Client: Which surface of the target does this nanobody cover?

Consultant: The target is a single-stranded DNA-binding protein from a Chloroflexota bacterium. The binder covers a stretch of strands and the neighbouring helices, a largely hydrophobic surface bordered by charged residues. All structures and binding effects here are computed predictions, not measurements.

Client: Here is the target: MKRHNRVILDGLIQSVRTEVRRVGGEAVPAVHFQIATDAVEKGGVHPAVAYGRLAAEIVIFGEAAAEHNVPVEVTLDGWLRTVWREEAPASTVVAERVVFHLPSEVRAAAVARLSALLNGEGGSHATG

And the starting binder: EVQLVESGGGLVQAGGSLRLSCVASGITSRSYSMAWYRQPPGNERDWVATIFLDKTAYADSVKGRFTVSRDNAKNTLYLQMNSLEPEDTATYYCWDNDNKIWGQGTLVTVSS

Backbone model:
Amino acid sequence: MKRHNRVILDGLIQSVRTEVRRVGGEAVPAVHFQIATDAVEKGGVHPAVAYGRLAAEIVIFGEAAAEHNVPVEVTLDGWLRTVWREEAPASTVVAERVVFHLPSEVRAAAVARLSALLNGEGGSHATG
Amino acid sequence: EVQLVESGGGLVQAGGSLRLSCVASGITSRSYSMAWYRQPPGNERDWVATIFLDKTAYADSVKGRFTVSRDNAKNTLYLQMNSLEPEDTATYYCWDNDNKIWGQGTLVTVSS
């Protein structure tokens, strides 16, 4: 039986935290965050996680946005995963794709941040 | 197309040190996340250390003794292993988490 498990959320990314988790015998970086689609008192703040290149993008764009004091507005596509807490299930969004709605100067800063981290002290890579 | 080649393994006395290298070759071999794993003789492959962007993480068994680092200009991942013990004997593998590529492994033998 095929069952659908997909969410699409428009909101703000906040509270970004990185950890390394074991998944199926592999240890992979996980980036945990919240996506705020409405006020907290309306239940509009949702825990989320991302992996791989998307996780790196969330960190990089988040840091650039923070440096420019700009909120991280996104459209997120993902699915719900059950997390057991205190013997009650809760849902976490697993992000699969994120579109960042950021000003061009913030986007440029994120690209520069990525280059500095991957090439060390901000040097250009020899393959370029 | 992308290949990972480890080097630096060998025989070392307990308490000694080794530095492993993993050189990535291939066009677009840039990776946000790389790791070291090890496979002791007759056992499953175990995670050792990960580097993700500018952050590092370690298995409890190696914390304080091993240091992972990378030089992205050289496309090289390093593992500095200090205070080695016989239990560290294993084949050490480099892992590129973004491209899902394993290296061929380098053997480290720590004698009593």
């Amino acid at each position: 039986m095929k069952r659908h498990n997909r969410v699409i959320l428009d909101g703000l990314i906040q509270s970004v935290r990185t950890e390394v988790r074991r998944v199926g015998g592999e240890a992979v970086p996980a980036v945990h965050f919240q996506i705020a689609t409405d006020a907290v008192e309306k239940g509009g703040v949702h825990p989320a996680v991302a992996y791989g290149r998307l996780a790196a993008e969330i960190v990089i764009f988040g840091e650039a946005a923070a440096e420019h004091n700009v909120p991280v507005e996104v459209t997120l596509d993902g699915w719900l995963r059950t997390v057991w807490r205190e013997e009650a299930p809760a849902s976490t969004v697993v992000a699969e794709r994120v579109v960042f709605h950021l000003p061009s100067e913030v986007r440029a800063a994120a690209v520069a941040r990525l280059s500095a981290l991957l090439n060390g002290e901000g040097g250009s890579h020899a393959t370029g | 197309e992308v290949q990972l080649v480890e080097s630096g393994g060998g025989l070392v006395q307990a308490g000694g040190s080794l530095r492993l290298s993993c050189v990535a070759s291939g066009i677009t071999s840039r990776s946000y996340s790389m790791a070291w794993y090890r496979q002791p003789p007759g056992n499953e492959r175990d995670w050792v250390a990960t580097i993700f962007l500018d952050k590092t993480a370690y298995a409890d068994s190696v914390k304080g003794r091993f240091t992972v680092s990378r030089d992205n200009a050289k496309n090289t991942l390093y593992l500095q292993m200090n205070s080695l013990e016989p239990e560290d004997t294993a084949t050490y593998y480099c892992w590129d988490n973004d491209n899902k590529i394993w290296g061929q492994g380098t053997l480290v033998t720590v004698s009593s």

Numbering is sequential along each chain, and mutations are always in the binder. S33 in CDR1 only grazes target P29. Does S33->W leave predicted affinity intact?

Consultant: No, predicted affinity drops sharply. The tryptophan rests against target V28 and P29, but the binder shifts, losing contacts with target E26 and R53. The ring probably needs more room than this site offers.

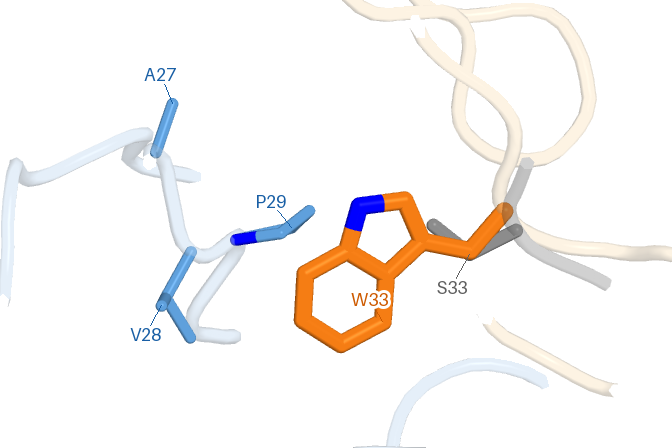
S33->W beside target A27, V28 and P29, with the old side chain gray, the new one orange and target residues blue. Throughout, dashed lines are the polar contacts of just the one model drawn; a bond that most other predictions lack is treated as absent in the text.

Client: D98 in CDR3 lies against target R53. Is the target expected to be bound less tightly after D98->Y?

Consultant: Yes, much less tightly in the model. The tyrosine hardly reaches target R53, and the pose moves, separating binder Y32 from target L114 and binder Y37 from target E26. A small acidic residue may suit the arginine better.

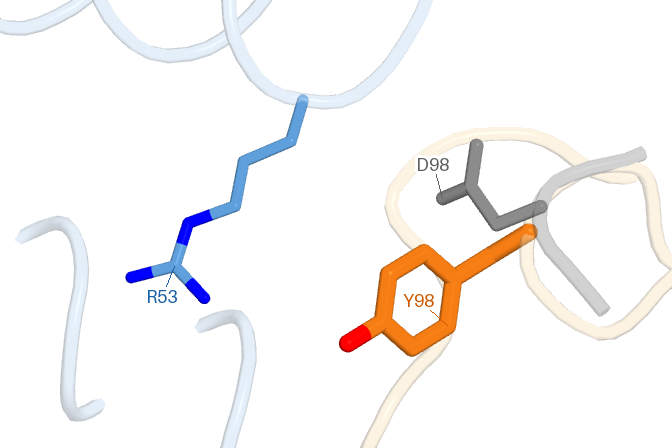
D98->Y near target R53, with the old binder laid onto the new pose.

Client: L53 in CDR2 nestles among target A56, V59, I60 and L117. Rate L53->Q as positive, negative or null for predicted affinity.

Consultant: Strongly negative, most likely. This candidate cannot be placed reliably, so its contacts are unknown. Presumably a polar amide is a poor substitute for leucine on a hydrophobic patch.

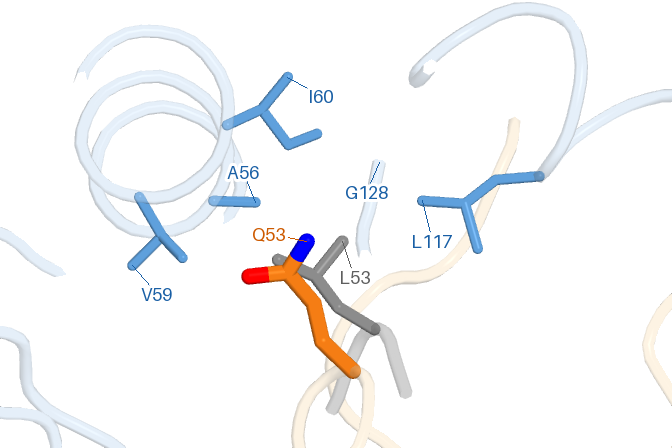
L53->Q with target A56, V59, I60 and L117.

Client: Y32 in CDR1 touches target R53, A56, L114 and L118. How does Y32->R alter the way the binder recognises the target?

Consultant: Predicted recognition is essentially unchanged. Arginine keeps those contacts, despite bringing positive charge close to target R53. New salt bridges, from binder D46 to target R22 and binder K55 to target E63, may offset the repulsion.

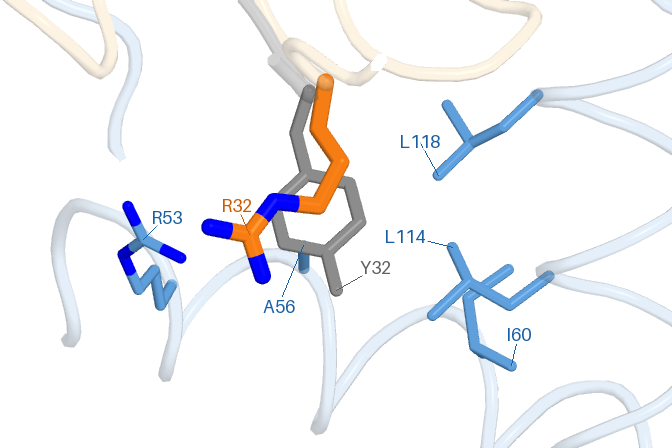
Y32->R with target R53, A56, L114 and L118.

Client: N99 in CDR3 hydrogen-bonds to target R53. Does N99->W preserve modelled affinity?

Consultant: Yes, modelled affinity is about the same. Tryptophan finds no lasting partner, while binder K55 and K100 gain salt bridges to target E63 and E26, respectively. The hydrogen bond seems dispensable or readily compensated.

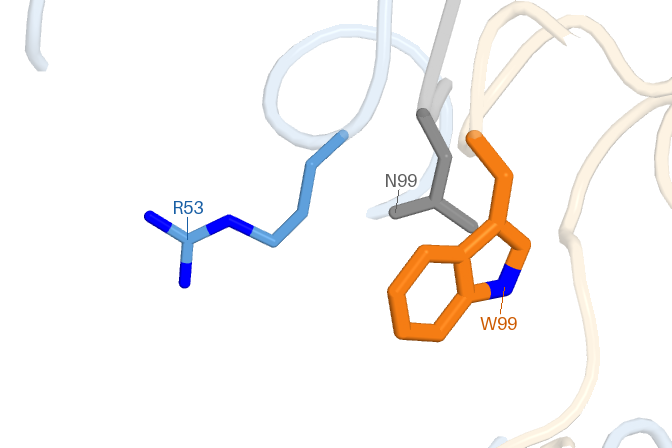
N99->W near target R53.

Client: Back to binder Y32, against target R53, A56, L114 and L118. Will predicted binding be looser after Y32->P?

Consultant: No, it is predicted to be about as tight. Proline still meets target R53, A56 and L118, though not L114. Since arginine is tolerated too, the aromatic ring appears unnecessary.

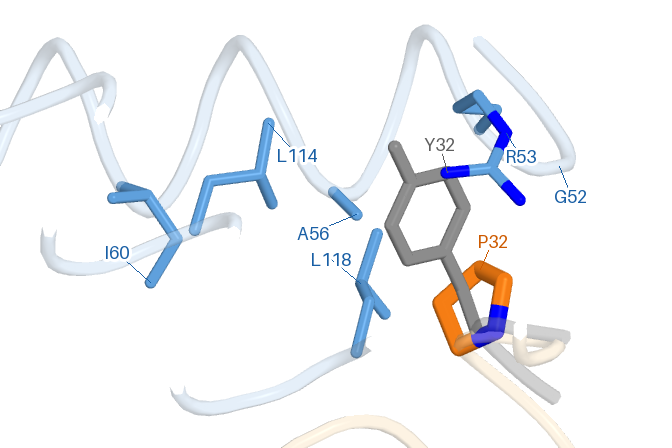
Y32->P with target R53, A56, L114 and L118.

Client: F52 in CDR2 spans target T18, P29 and V31 on the strands and A55 and A56 on a helix. Is F52->M positive, negative or null for computed affinity?

Consultant: Negative, most likely. Methionine only brushes this pocket, and neighbouring binder L53 loses target V59. A flexible chain probably fills the space less well than a flat ring. The starting design remains the baseline.

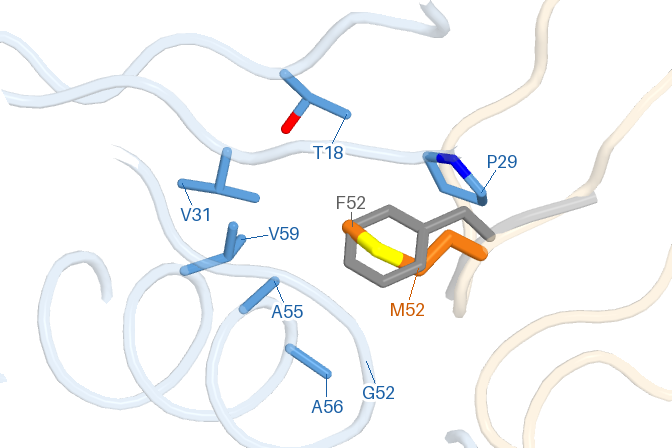
F52->M with target T18, P29, V31, A55, A56 and V59.

Client: N97 in CDR3 makes only glancing contact with target V28 and P29. How does N97->Q change recognition?

Consultant: Predicted recognition improves. Glutamine hydrogen-bonds to target E26, and binder D46 gains a salt bridge with target R22. The extra methylene plausibly brings the amide within reach of its partner. This candidate becomes the baseline.

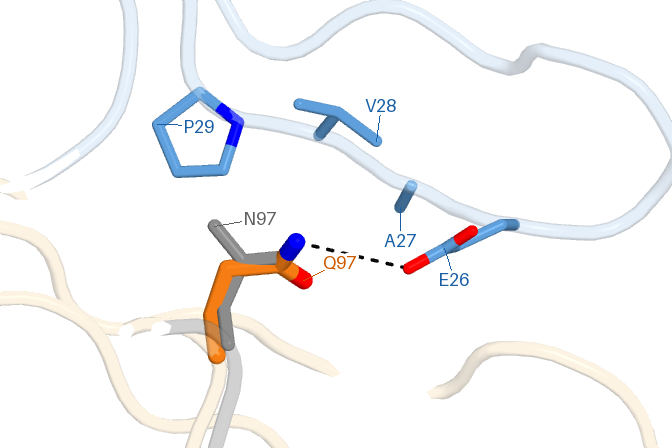
N97->Q beside target E26, A27, V28 and P29.

Client: A57 in CDR2 touches target V20. Does adding A57->F leave predicted affinity intact?

Consultant: Predicted affinity actually increases. The ring lies across target T18, E19 and V20, probably burying strand surface that alanine's methyl leaves exposed. The baseline now carries both N97->Q and A57->F.

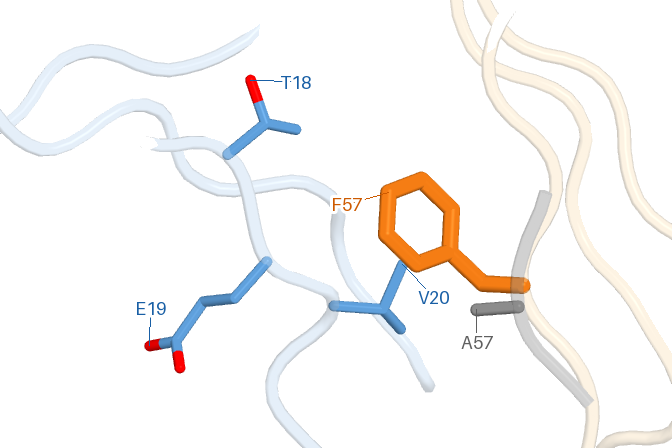
A57->F beside target T18, E19 and V20.

Client: Binder F52 still sits among target T18, P29, V31, A55 and A56. Is the target expected to be held less tightly after F52->Y?

Consultant: Yes, far less tightly by prediction. Tyrosine hydrogen-bonds to the backbone of target G52 and A56, but loses target V31 and A55, and binder D98 and N99 let go of target R53. Accommodating the hydroxyl seems to cost more in packing than the new bonds repay.

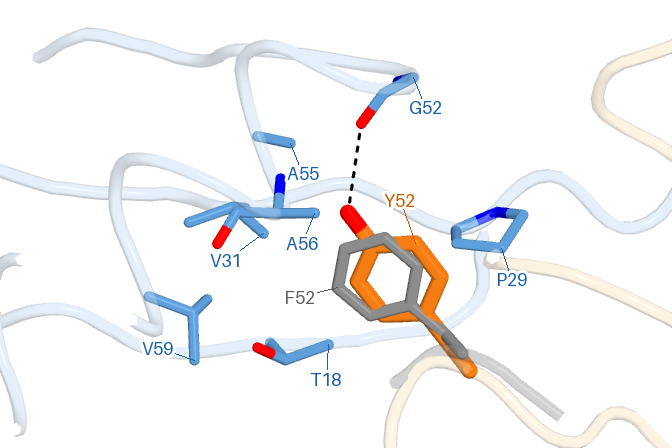
F52->Y with target T18, P29, V31, G52, A55 and A56.

Client: S31 in CDR1 scarcely reaches target L118. How would you rate S31->L for predicted affinity?

Consultant: Null, most likely. Leucine makes no consistent contact with the target, so its added hydrophobic surface probably goes unused. Contacts elsewhere rearrange without a clear net effect.

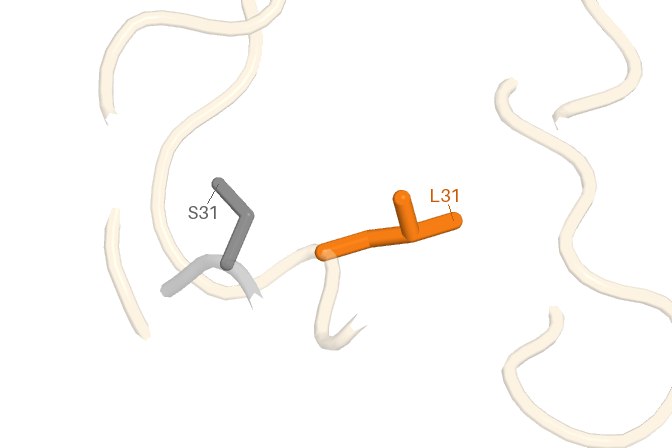
S31->L, with no target residue close enough to be drawn.

Client: On this baseline, with binder F52 contacting target T18, P29, V31, A55 and A56, how does F52->M alter recognition?

Consultant: Modelled recognition worsens again. Methionine keeps target A55 and A56 on the helix but gives up the strand side, suggesting that the ring's value lies in joining the two.

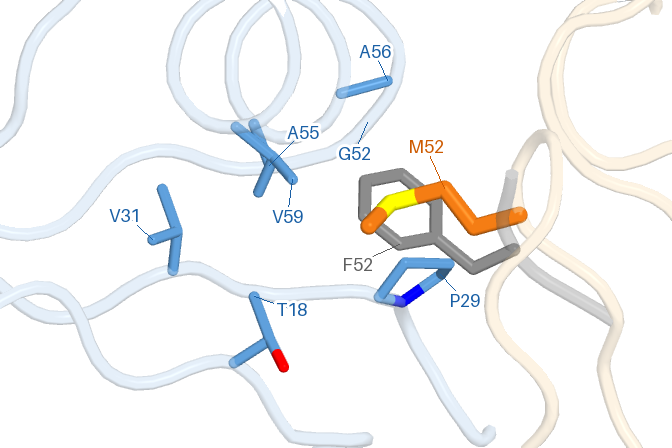
F52->M on the updated baseline, with target T18, P29, V31, A55 and A56.

Client: R30 in CDR1 leans on target L118 and has a backbone hydrogen bond to target R53. Does predicted affinity survive R30->Y?

Consultant: Yes, predicted affinity is roughly intact. Tyrosine keeps the contact with target L118 without the hydrogen bond, so neither that bond nor the positive charge looks essential.

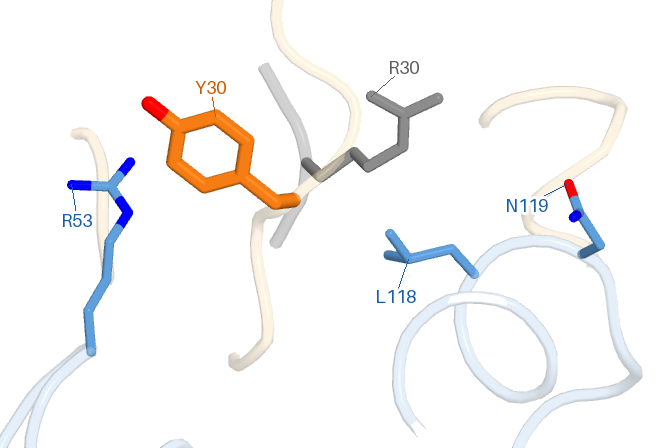
R30->Y with target R53, L118 and N119.

Client: Consider binder F52 again, between target T18, P29, V31, A55 and A56. Will modelled binding be less tight after F52->W?

Consultant: Yes, less tight in the model. Tryptophan retains all those neighbours and adds target V59, but binder T50, Q97 and D98 lose their packing against target V20, P29 and R53, respectively. The larger ring may fit at the expense of the surrounding interface.

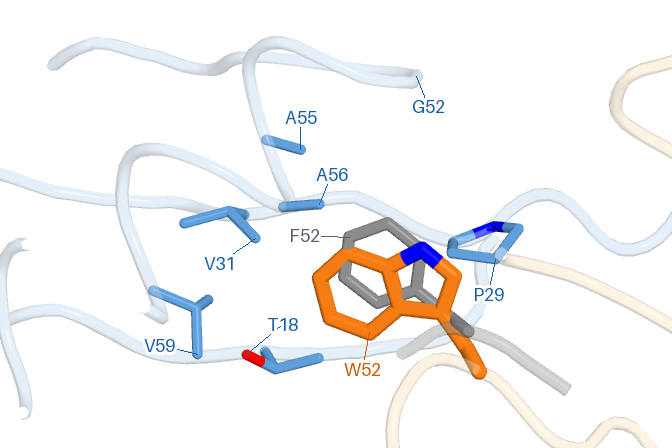
F52->W with target T18, P29, V31, A55, A56 and V59.

Client: In that same pocket, rate F52->V as positive, negative or null for predicted affinity.

Consultant: Very negative, most likely. Valine reaches only target P29. Hydrophobicity alone appears insufficient when the side chain is too short to span the pocket.

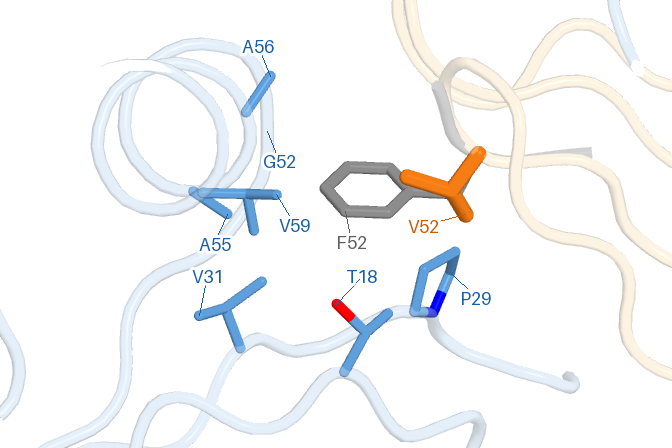
F52->V with target T18, P29, V31, A55 and A56.

Client: Binder N99 still hydrogen-bonds to target R53. What does N99->D do to recognition?

Consultant: Predicted recognition stays much the same, although aspartate forms a salt bridge with target R53. The cost of taking water from the charges may cancel their attraction. With tryptophan also tolerated, this position seems to contribute little.

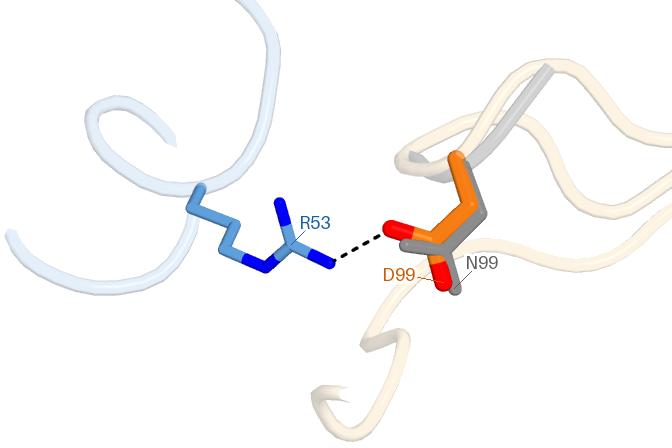
N99->D near target R53.

Client: Given binder R30's contact with target L118 and backbone bond to target R53, does R30->H leave computed affinity intact?

Consultant: Yes, computed affinity is about level. Histidine preserves both interactions. As with tyrosine, a different side chain apparently covers target L118 well enough.

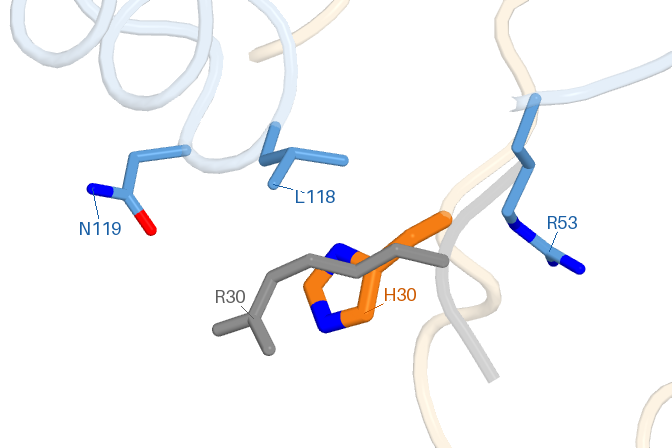
R30->H with target R53, L118 and N119.

Client: Binder D98 still rests against target R53. Is the target predicted to be bound less tightly after D98->W?

Consultant: Yes, weaker binding is predicted. Tryptophan also lies against target R53, while binder N99 loses its hydrogen bond there. That loss is tolerated in other candidates, so the contacts do not fully explain the result. Both aromatic replacements of D98 remove a negative charge and add bulk, and either could matter.

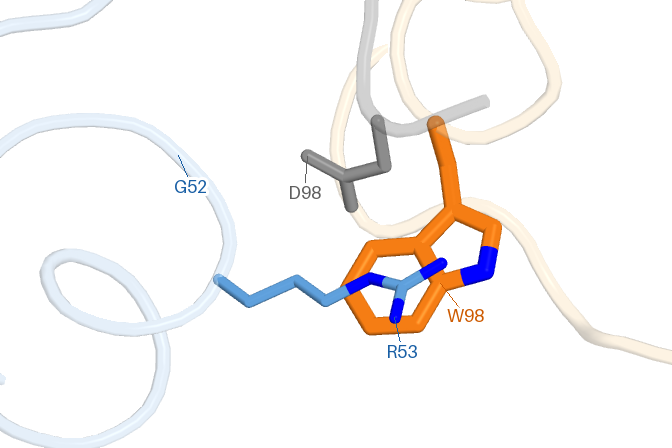
D98->W near target G52 and R53.

Client: Which design is best overall?

Consultant: The baseline carrying N97->Q and A57->F. It is predicted to bind far better than the starting design, and its interface is modelled with confidence.

Its sequence is: EVQLVESGGGLVQAGGSLRLSCVASGITSRSYSMAWYRQPPGNERDWVATIFLDKTFYADSVKGRFTVSRDNAKNTLYLQMNSLEPEDTATYYCWDQDNKIWGQGTLVTVSS

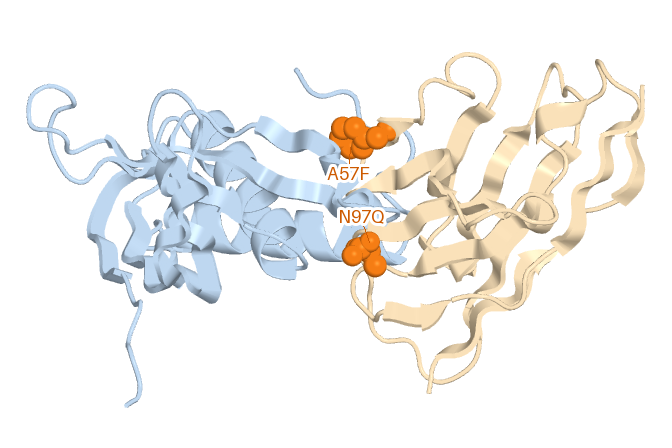
The whole final complex, with the target pale blue, the binder pale orange and the side chains from N97->Q and A57->F as orange spheres.

Client: What does this target want from a binder?

Consultant: The predictions favor a hydrophobic centre in CDR2. Binder position 52 does best with phenylalanine spanning strands and helix, and position 53 with leucine against target A56, V59, I60 and L117. Around that centre they favor side chains that reach a little further: phenylalanine at binder 57 over target T18 to V20, and glutamine at binder 97 bonding to target E26. They also favor keeping binder D98 beside target R53, and the small S33.

They argue against smaller, larger or hydroxyl-bearing replacements for binder F52, a polar amide at 53, tryptophan at 33 and aromatic rings at 98. Binder positions 30, 31, 32 and 99 tolerate the mutations tried, with no clear predicted gain. An added contact seems to help only when the surrounding packing survives.